Researcher: The target is a sulfurtransferase TusA family protein from an unclassified Psychrobacter: MSLSAHTAPTDAQPWLAKLPTEITETLTAPIETFIDGRNLACPMPLLKTKVGLRTVNMGNMLYLLATDPNSQTDIQAFCRQSNLPLYQYTTPNDTTEGFVYHFFILKSQ

The starting nanobody, numbered sequentially along its chain, is: QVQLQESGGGLVQPGGSLRLSCAASGTDISFNIMGWYRQAPGKERELVASILSRGRTRYAESVEGRFTISRDNVKNTLYLQMNSLKPEDTAMYYCRDISYQSWGQGTQVTVSS

Computed backbone of the complex, before any changes:
Amino acid sequence: MSLSAHTAPTDAQPWLAKLPTEITETLTAPIETFIDGRNLACPMPLLKTKVGLRTVNMGNMLYLLATDPNSQTDIQAFCRQSNLPLYQYTTPNDTTEGFVYHFFILKSQ
Amino acid sequence: QVQLQESGGGLVQPGGSLRLSCAASGTDISFNIMGWYRQAPGKERELVASILSRGRTRYAESVEGRFTISRDNVKNTLYLQMNSLKPEDTAMYYCRDISYQSWGQGTQVTVSS
Repeated sequence: MSLSAHTAPTDAQPWLAKLPTEITETLTAPIETFIDGRNLACPMPLLKTKVGLRTVNMGNMLYLLATDPNSQTDIQAFCRQSNLPLYQYTTPNDTTEGFVYHFFILKSQ
Repeated sequence: QVQLQESGGGLVQPGGSLRLSCAASGTDISFNIMGWYRQAPGKERELVASILSRGRTRYAESVEGRFTISRDNVKNTLYLQMNSLKPEDTAMYYCRDISYQSWGQGTQVTVSS
């Protein structure tokens, strides 16, 4: 099954709409929790992710946005250590220099 | 900055094989959605194959069964094994880090007798 806007929180839907079809057709589990971690410094996006995952049901995803480049290292290390699948995509930040980092984390354990 | 460097292209006879490599730096491709694209003269660039962080793959219909995308996460390198090559496969082949929307410089594959 493909990821669709129908299986994601309302707040996430404008961000999912920015992603190309090749990403959204690749991600097949429902998004249960969305965390807007833009403009938060490392390690705040990771801490919110750890808390948010507690309420995500097995087999569903958490969707995180971040703008601090150091969040990439934090999230990657956490997912590797926790044996959680992680999928990433990066878009330009429309309002500032830099990027918006999109992380999809599957609660498989 | 993500940097991608392709290699392994060349001239090959119909029915032959080539293996393309794409060395990545500036990112850990084990978490990235990676792909190979190609562009024949006068045509638009098209997706040939893609691979997810979990190893799931997708292929263009025209290459399915003949091409295999893979990666070595230790070497941070993406591969495209191309078997049973046809003249229609002649193109510039590009490595792409889809997660970061970055392109390599391309490597030419020419299938000709």

Modeller: All the structures and binding outcomes here come from computation, not measurement.

Researcher: Take R96F, in the binder's CDR3, with the starting design as the reference. How does it affect predicted affinity?

Modeller: The reference has no reliable pose, so Arg96 has no assignable contacts. Predicted affinity decreases. Trading a charge for an aromatic ring leaves the pose uncertain, and the reference stays.

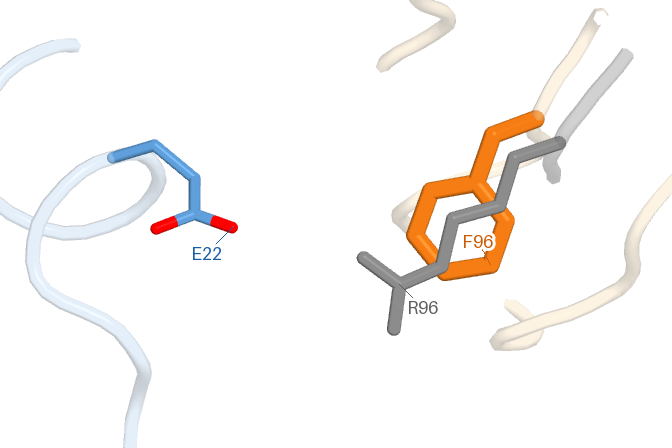
R96F near the target's Glu22, with the old side chain gray, the new one orange and target residues blue. Throughout, dashed lines are the polar contacts of just the one model drawn; the text goes by what most predictions agree on, which may be fewer bonds.

Researcher: Is the S53A/R96G variant, in CDR2 and CDR3, predicted to be a stronger or weaker binder?

Modeller: Neither Ser53 nor Arg96 has a known partner. The prediction is weaker. Both side chains shrink, but with the placement still unresolved, I can't blame either edit.

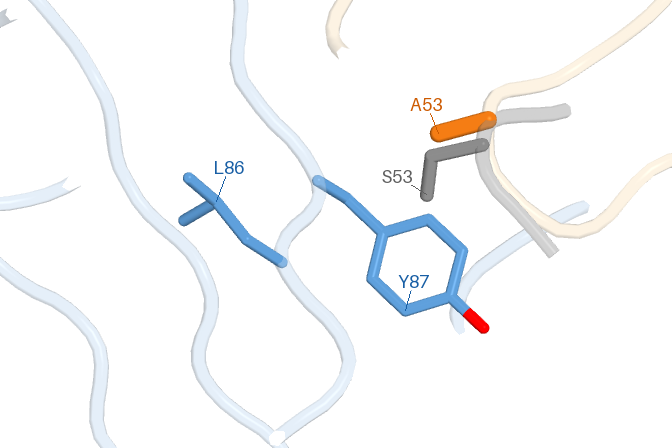
S53A with the target's Leu86 and Tyr87.

Researcher: Is predicted binding better after L52M/S99L, in the same loops?

Modeller: Leu52 and Ser99 can't be placed against the target either. It's computed to be worse. A flexible methionine and a greasier leucine yield no dependable interface to explain why.

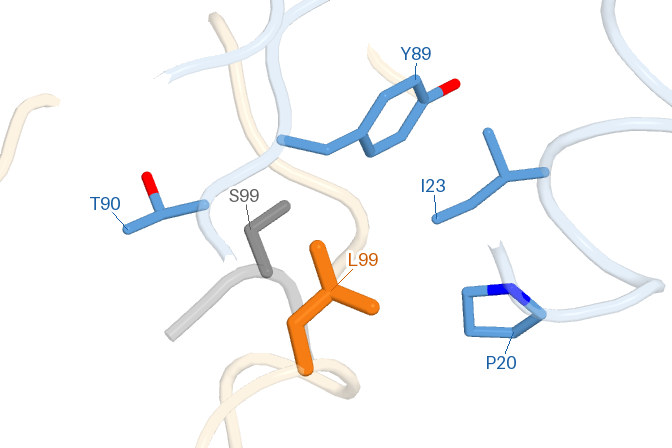
S99L with the target's Pro20, Ile23, Tyr89 and Thr90, the old binder overlaid on the new pose.

Researcher: Were the binder to carry F31Q/I98N, in CDR1 and CDR3, how would it fare?

Modeller: The partners of Phe31 and Ile98 are unknown in this reference. The variant is expected to do worse. Replacing hydrophobic side chains with amides may remove useful packing surface, though no firm pose supports that.

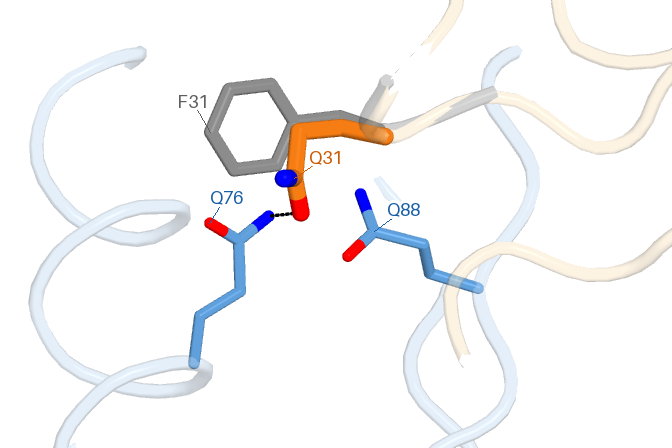
F31Q with the target's Gln76 and Gln88, the old binder overlaid on the new pose.

Researcher: Evaluate the effect of L52Y on predicted affinity.

Modeller: Leu52 still has no assignable contacts. Predicted affinity decreases, and the tyrosine variant has no trustworthy pose to interpret. The starting design remains the reference.

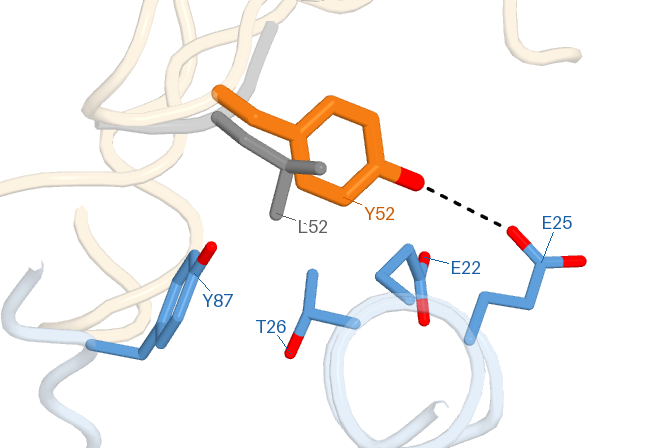
L52Y with the target's Glu22, Glu25, Thr26 and Tyr87.

Researcher: Does L52A/G55S, both in CDR2, give a stronger or weaker binder in the predictions?

Modeller: Neither Leu52 nor Gly55 has a defined partner. The prediction is stronger, and this becomes the reference. A credible pose emerges, with the binder's Ala52 against Tyr87 on a target strand, while Ser55 makes no lasting contact. Alanine may ease the fit, or serine may restrict the loop's flexibility, but their contributions can't be separated.

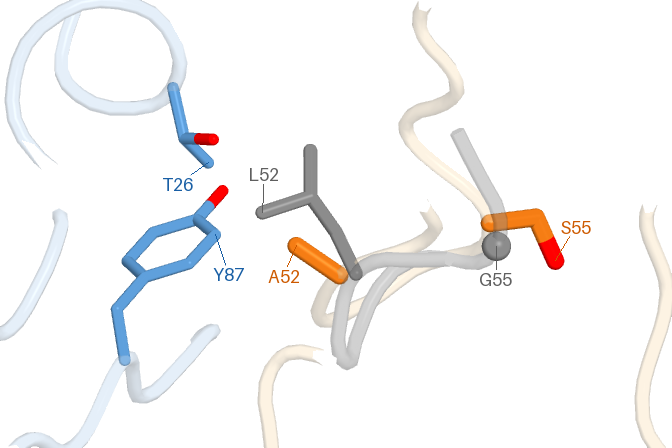
L52A/G55S with the target's Thr26 and Tyr87.

Researcher: Is modelled binding better after F31L/A52L, or not?

Modeller: The binder's Phe31 lies against the target's helical Gln76 and Arg80 and strand residue Leu86, and Ala52 touches Tyr87. Modelled binding is far worse, and the pose becomes unreliable. Leucine may fill the space between helix and strand less well than a flat ring, but restoring Leu52 could also be responsible.

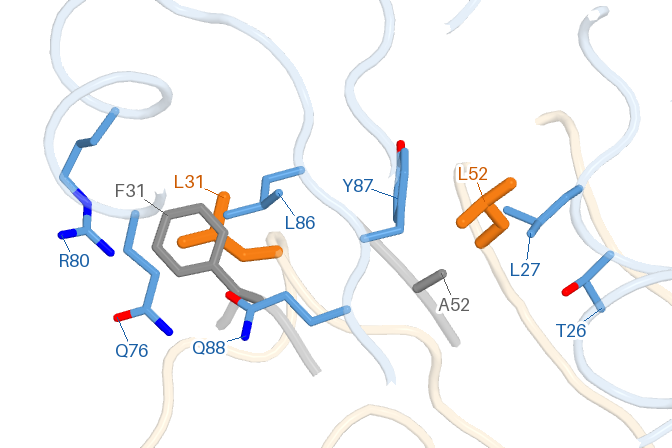
F31L/A52L with the target's Thr26, Leu27, Gln76, Arg80, Leu86, Tyr87 and Gln88.

Researcher: How would a binder carrying F31L/R54Y fare against the reference?

Modeller: Phe31 sits as before. Arg54, in CDR2, hydrogen-bonds to the target's Asn83, including its backbone, and rests on Pro85. The variant is expected to do far worse, with no dependable pose. Sharing F31L with the previous variant makes the lost ring a suspect, although Arg54 changes too.

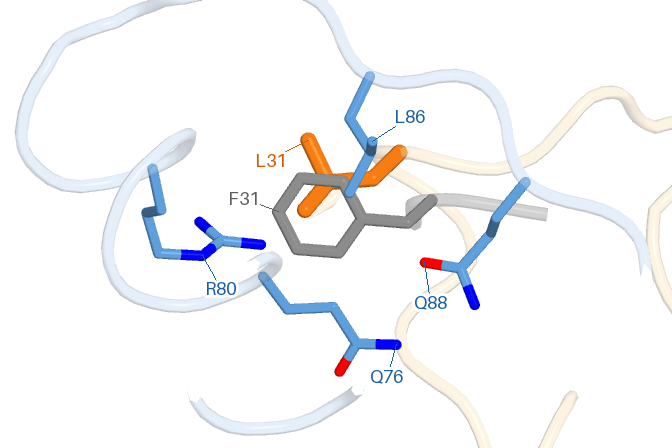
F31L with the target's Gln76, Arg80, Leu86 and Gln88.

Researcher: What does S99T do to predicted affinity?

Modeller: The binder's Ser99 hydrogen-bonds to the backbone of the target's Gln88 and pairs backbone to backbone with Thr90. Predicted affinity increases, making this the reference. Thr99 keeps those bonds, packs against Gln88 and adds a bond from its backbone to Thr90. The backbone of Phe31 now bonds to Gln88 too. Threonine retains the hydroxyl, and its branched shape favors an extended backbone, which probably suits pairing with a target strand.

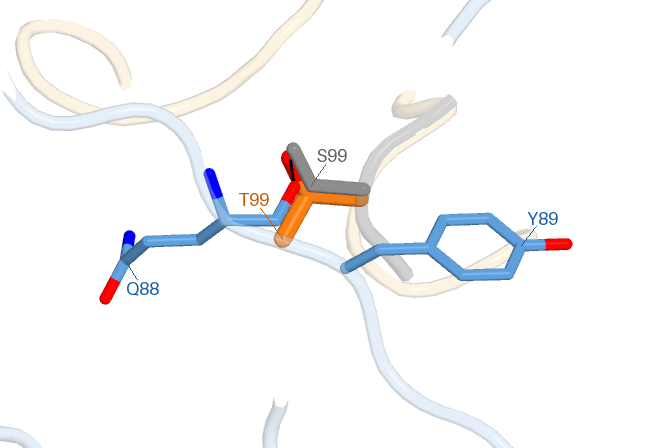
S99T with the target's Gln88 and Tyr89.

Researcher: Is A52Y/R56I, within CDR2, predicted to be stronger or weaker?

Modeller: Ala52 touches the target's Tyr87, and Arg56 rests on its Thr28. The prediction is stronger, so both edits carry forward. Tyr52 spreads over the target's helical Ile23 and Thr26, loop residue Leu27, and Tyr87, which Ile56 also meets. The binder's Ser50 gains a hydrogen bond to Glu22 as its Tyr37 loses one, and its Arg58 trades a salt bridge with Glu25 for packing on Thr26.

Fuller cover of this largely hydrophobic patch plausibly helps. Yet Tyr52 was unfavorable in the starting design, so any benefit seems to depend on the surrounding residues.

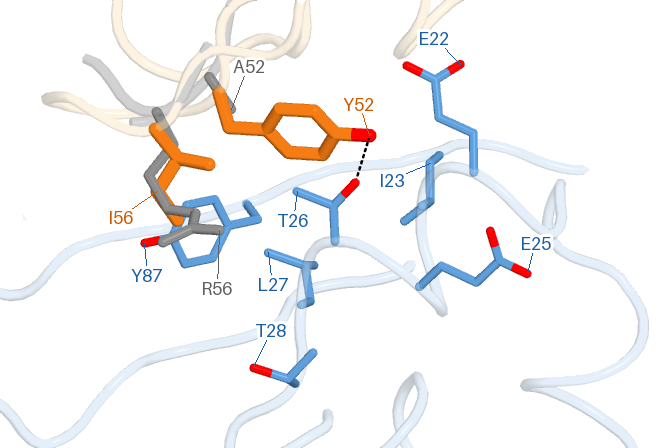
A52Y/R56I with the target's Glu22, Ile23, Glu25, Thr26, Leu27, Thr28 and Tyr87.

Researcher: Is predicted binding better after Y52N/R54Q?

Modeller: Tyr52 covers that patch, and Arg54 still meets the target's Asn83 and Pro85. Predicted binding is about unchanged, so the reference stays. Asn52 touches only Thr26, while Gln54 lies on Pro85 and Tyr87. The binder's Ser30 gains a hydrogen bond to Arg80 and its Arg58 regains the Glu25 salt bridge, but Asn32 and Ser50 lose their bonds to the target's Gln88 and Glu22. Gains and losses may cancel, and the ring at position 52 appears dispensable in this combination.

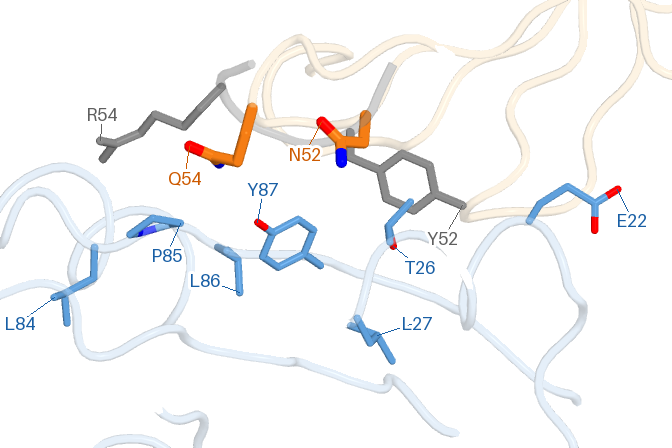
Y52N/R54Q with the target's Glu22, Thr26, Leu27, Leu84, Pro85, Leu86 and Tyr87.

Researcher: Were the binder to carry F31L/R54I, how would it compare?

Modeller: Phe31 rests on the target's Gln76, Arg80 and Leu86, and Arg54 on Asn83 and Pro85. It is expected to fare far worse, and the pose is no longer credible. Every F31L variant has done this, whatever its companion edit. That points to the phenylalanine, though F31L never appears alone.

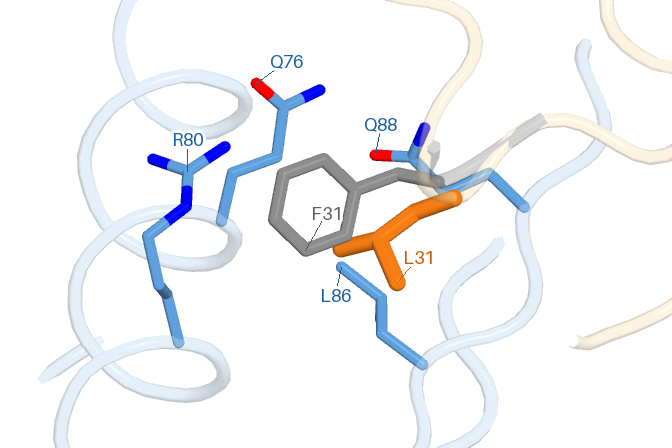
F31L with the target's Gln76, Arg80, Leu86 and Gln88, the variant overlaid on the reference pose.

Researcher: Evaluate the effect of R54E on predicted affinity.

Modeller: Arg54 has those same hydrogen bonds to the target's Asn83 and packing on Pro85. Predicted affinity increases, and this is the new reference. Glu54 has no persistent partner. The binder's Ser30 gains a hydrogen bond to Arg80, while its Ser53 loses a bond to the Leu86 backbone and most of its contact with Tyr87. The contacts don't readily explain the gain. Reversing the charge may suit a surface bearing the target's Arg80, but that is conjecture.

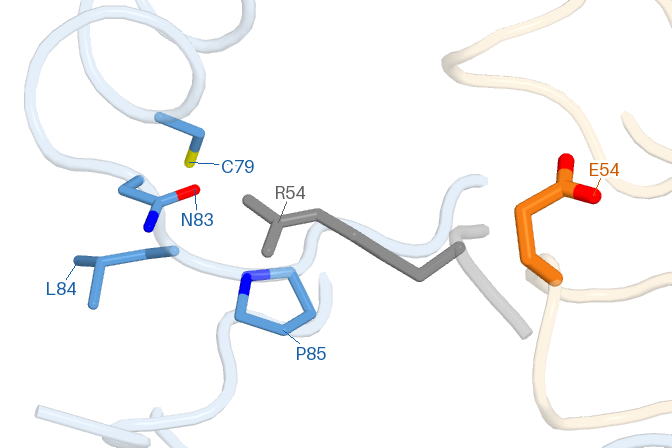
R54E with the target's Cys79, Asn83, Leu84 and Pro85.

Researcher: Is the Y100L variant, in CDR3, a stronger or weaker binder as modelled?

Modeller: Tyr100 hydrogen-bonds to the target's helical Gln72 and leans on Thr90. The variant is modelled as much weaker, without a reliable pose. This lone edit shows that the prediction depends on the tyrosine. Leucine lacks both the ring and the hydroxyl, so it probably can't link helix and strand.

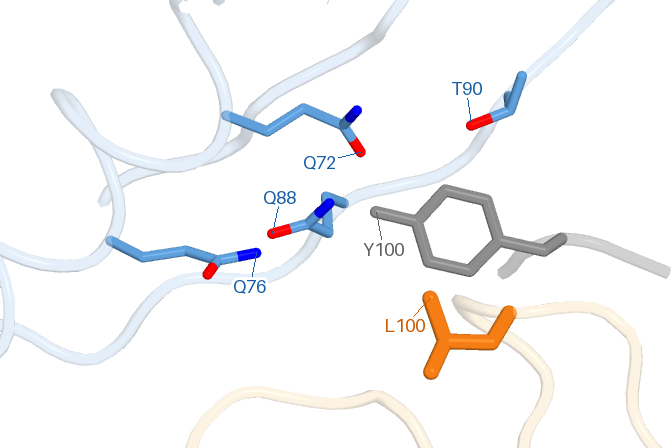
Y100L with the target's Gln72, Gln76, Gln88 and Thr90.

Researcher: Is computed binding better after T99Q/Y100H, or not?

Modeller: Thr99 bonds along the target strand at Gln88 and Thr90, and Tyr100 reaches Gln72 and Thr90. Computed binding is far worse, and the placement becomes uncertain. Histidine offers a polar ring but less reach, while glutamine may be too long to bond to the nearby backbone as threonine does. Either edit could account for it.

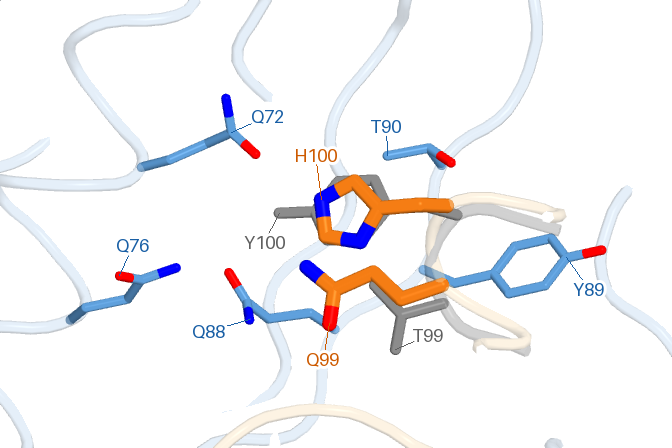
T99Q/Y100H with the target's Gln72, Gln76, Gln88, Tyr89 and Thr90, the variant overlaid on the reference pose.

Researcher: How would the binder fare with F31E/S53W?

Modeller: Phe31 packs against the target's Gln76, Arg80 and Leu86, with its backbone bonded to Gln88. Ser53 only grazes Tyr87. The variant is expected to do far worse, with no convincing pose. Glutamate could in principle pair with Arg80, but gives up the ring's packing, and tryptophan may crowd the strand. The two effects can't be told apart.

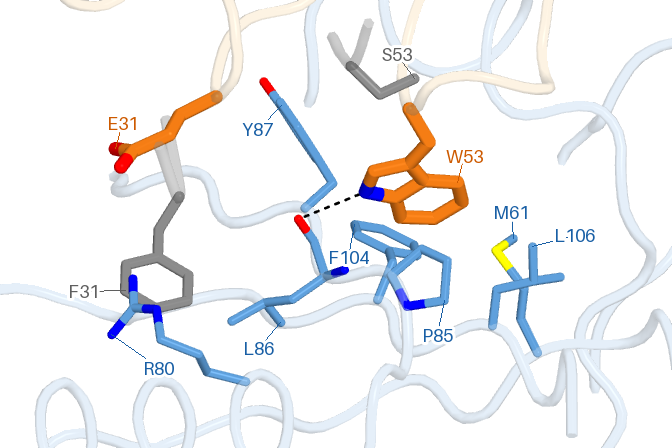
F31E/S53W with the target's Met61, Arg80, Pro85, Leu86, Tyr87, Phe104 and Leu106.

Researcher: Which design comes out best overall?

Modeller: The one carrying L52Y/R54E/G55S/R56I/S99T relative to the start. It has a confident modelled interface and is predicted to bind far better than the starting design. Its sequence is: QVQLQESGGGLVQPGGSLRLSCAASGTDISFNIMGWYRQAPGKERELVASIYSESITRYAESVEGRFTISRDNVKNTLYLQMNSLKPEDTAMYYCRDITYQSWGQGTQVTVSS

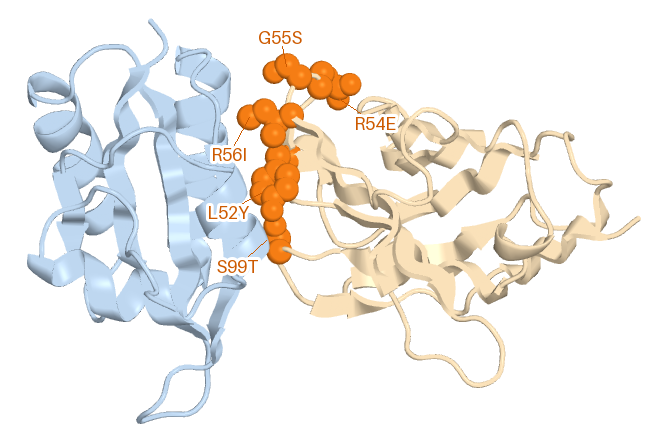
The final complex, with the target pale blue, the binder pale orange and side chains that differ from the start as orange spheres.

Researcher: What does this target want from a binder?

Modeller: The predictions favor covering the target strand from Leu86 to Thr90 and the helices beside it. In CDR3, they favor threonine at 99 to pair with that strand, and tyrosine at 100 to reach Gln72. The binder's Ile98 and Gln101 add packing on Tyr89. In CDR1, they favor phenylalanine at 31 against Gln76, Arg80 and Leu86, with polar neighbors: Asp28 forms a salt bridge with the target's Arg80, Ser30 hydrogen-bonds to it, and Asn32 bonds to Gln88.

CDR2 is more adaptable. Tyr52 and Ile56 together cover the patch around the target's Tyr87, with Tyr52 and Ser50 also bonding to Glu22, though a variant with Asn52 and Gln54 is predicted to do about as well. Ser55 is retained without separate evidence for its value, and glutamate is favored over arginine at 54 despite making fewer contacts.

The predictions argue against shortening Tyr100 and, less directly, against replacing Phe31. They also caution against judging a side chain by its contacts alone, or apart from its neighbors.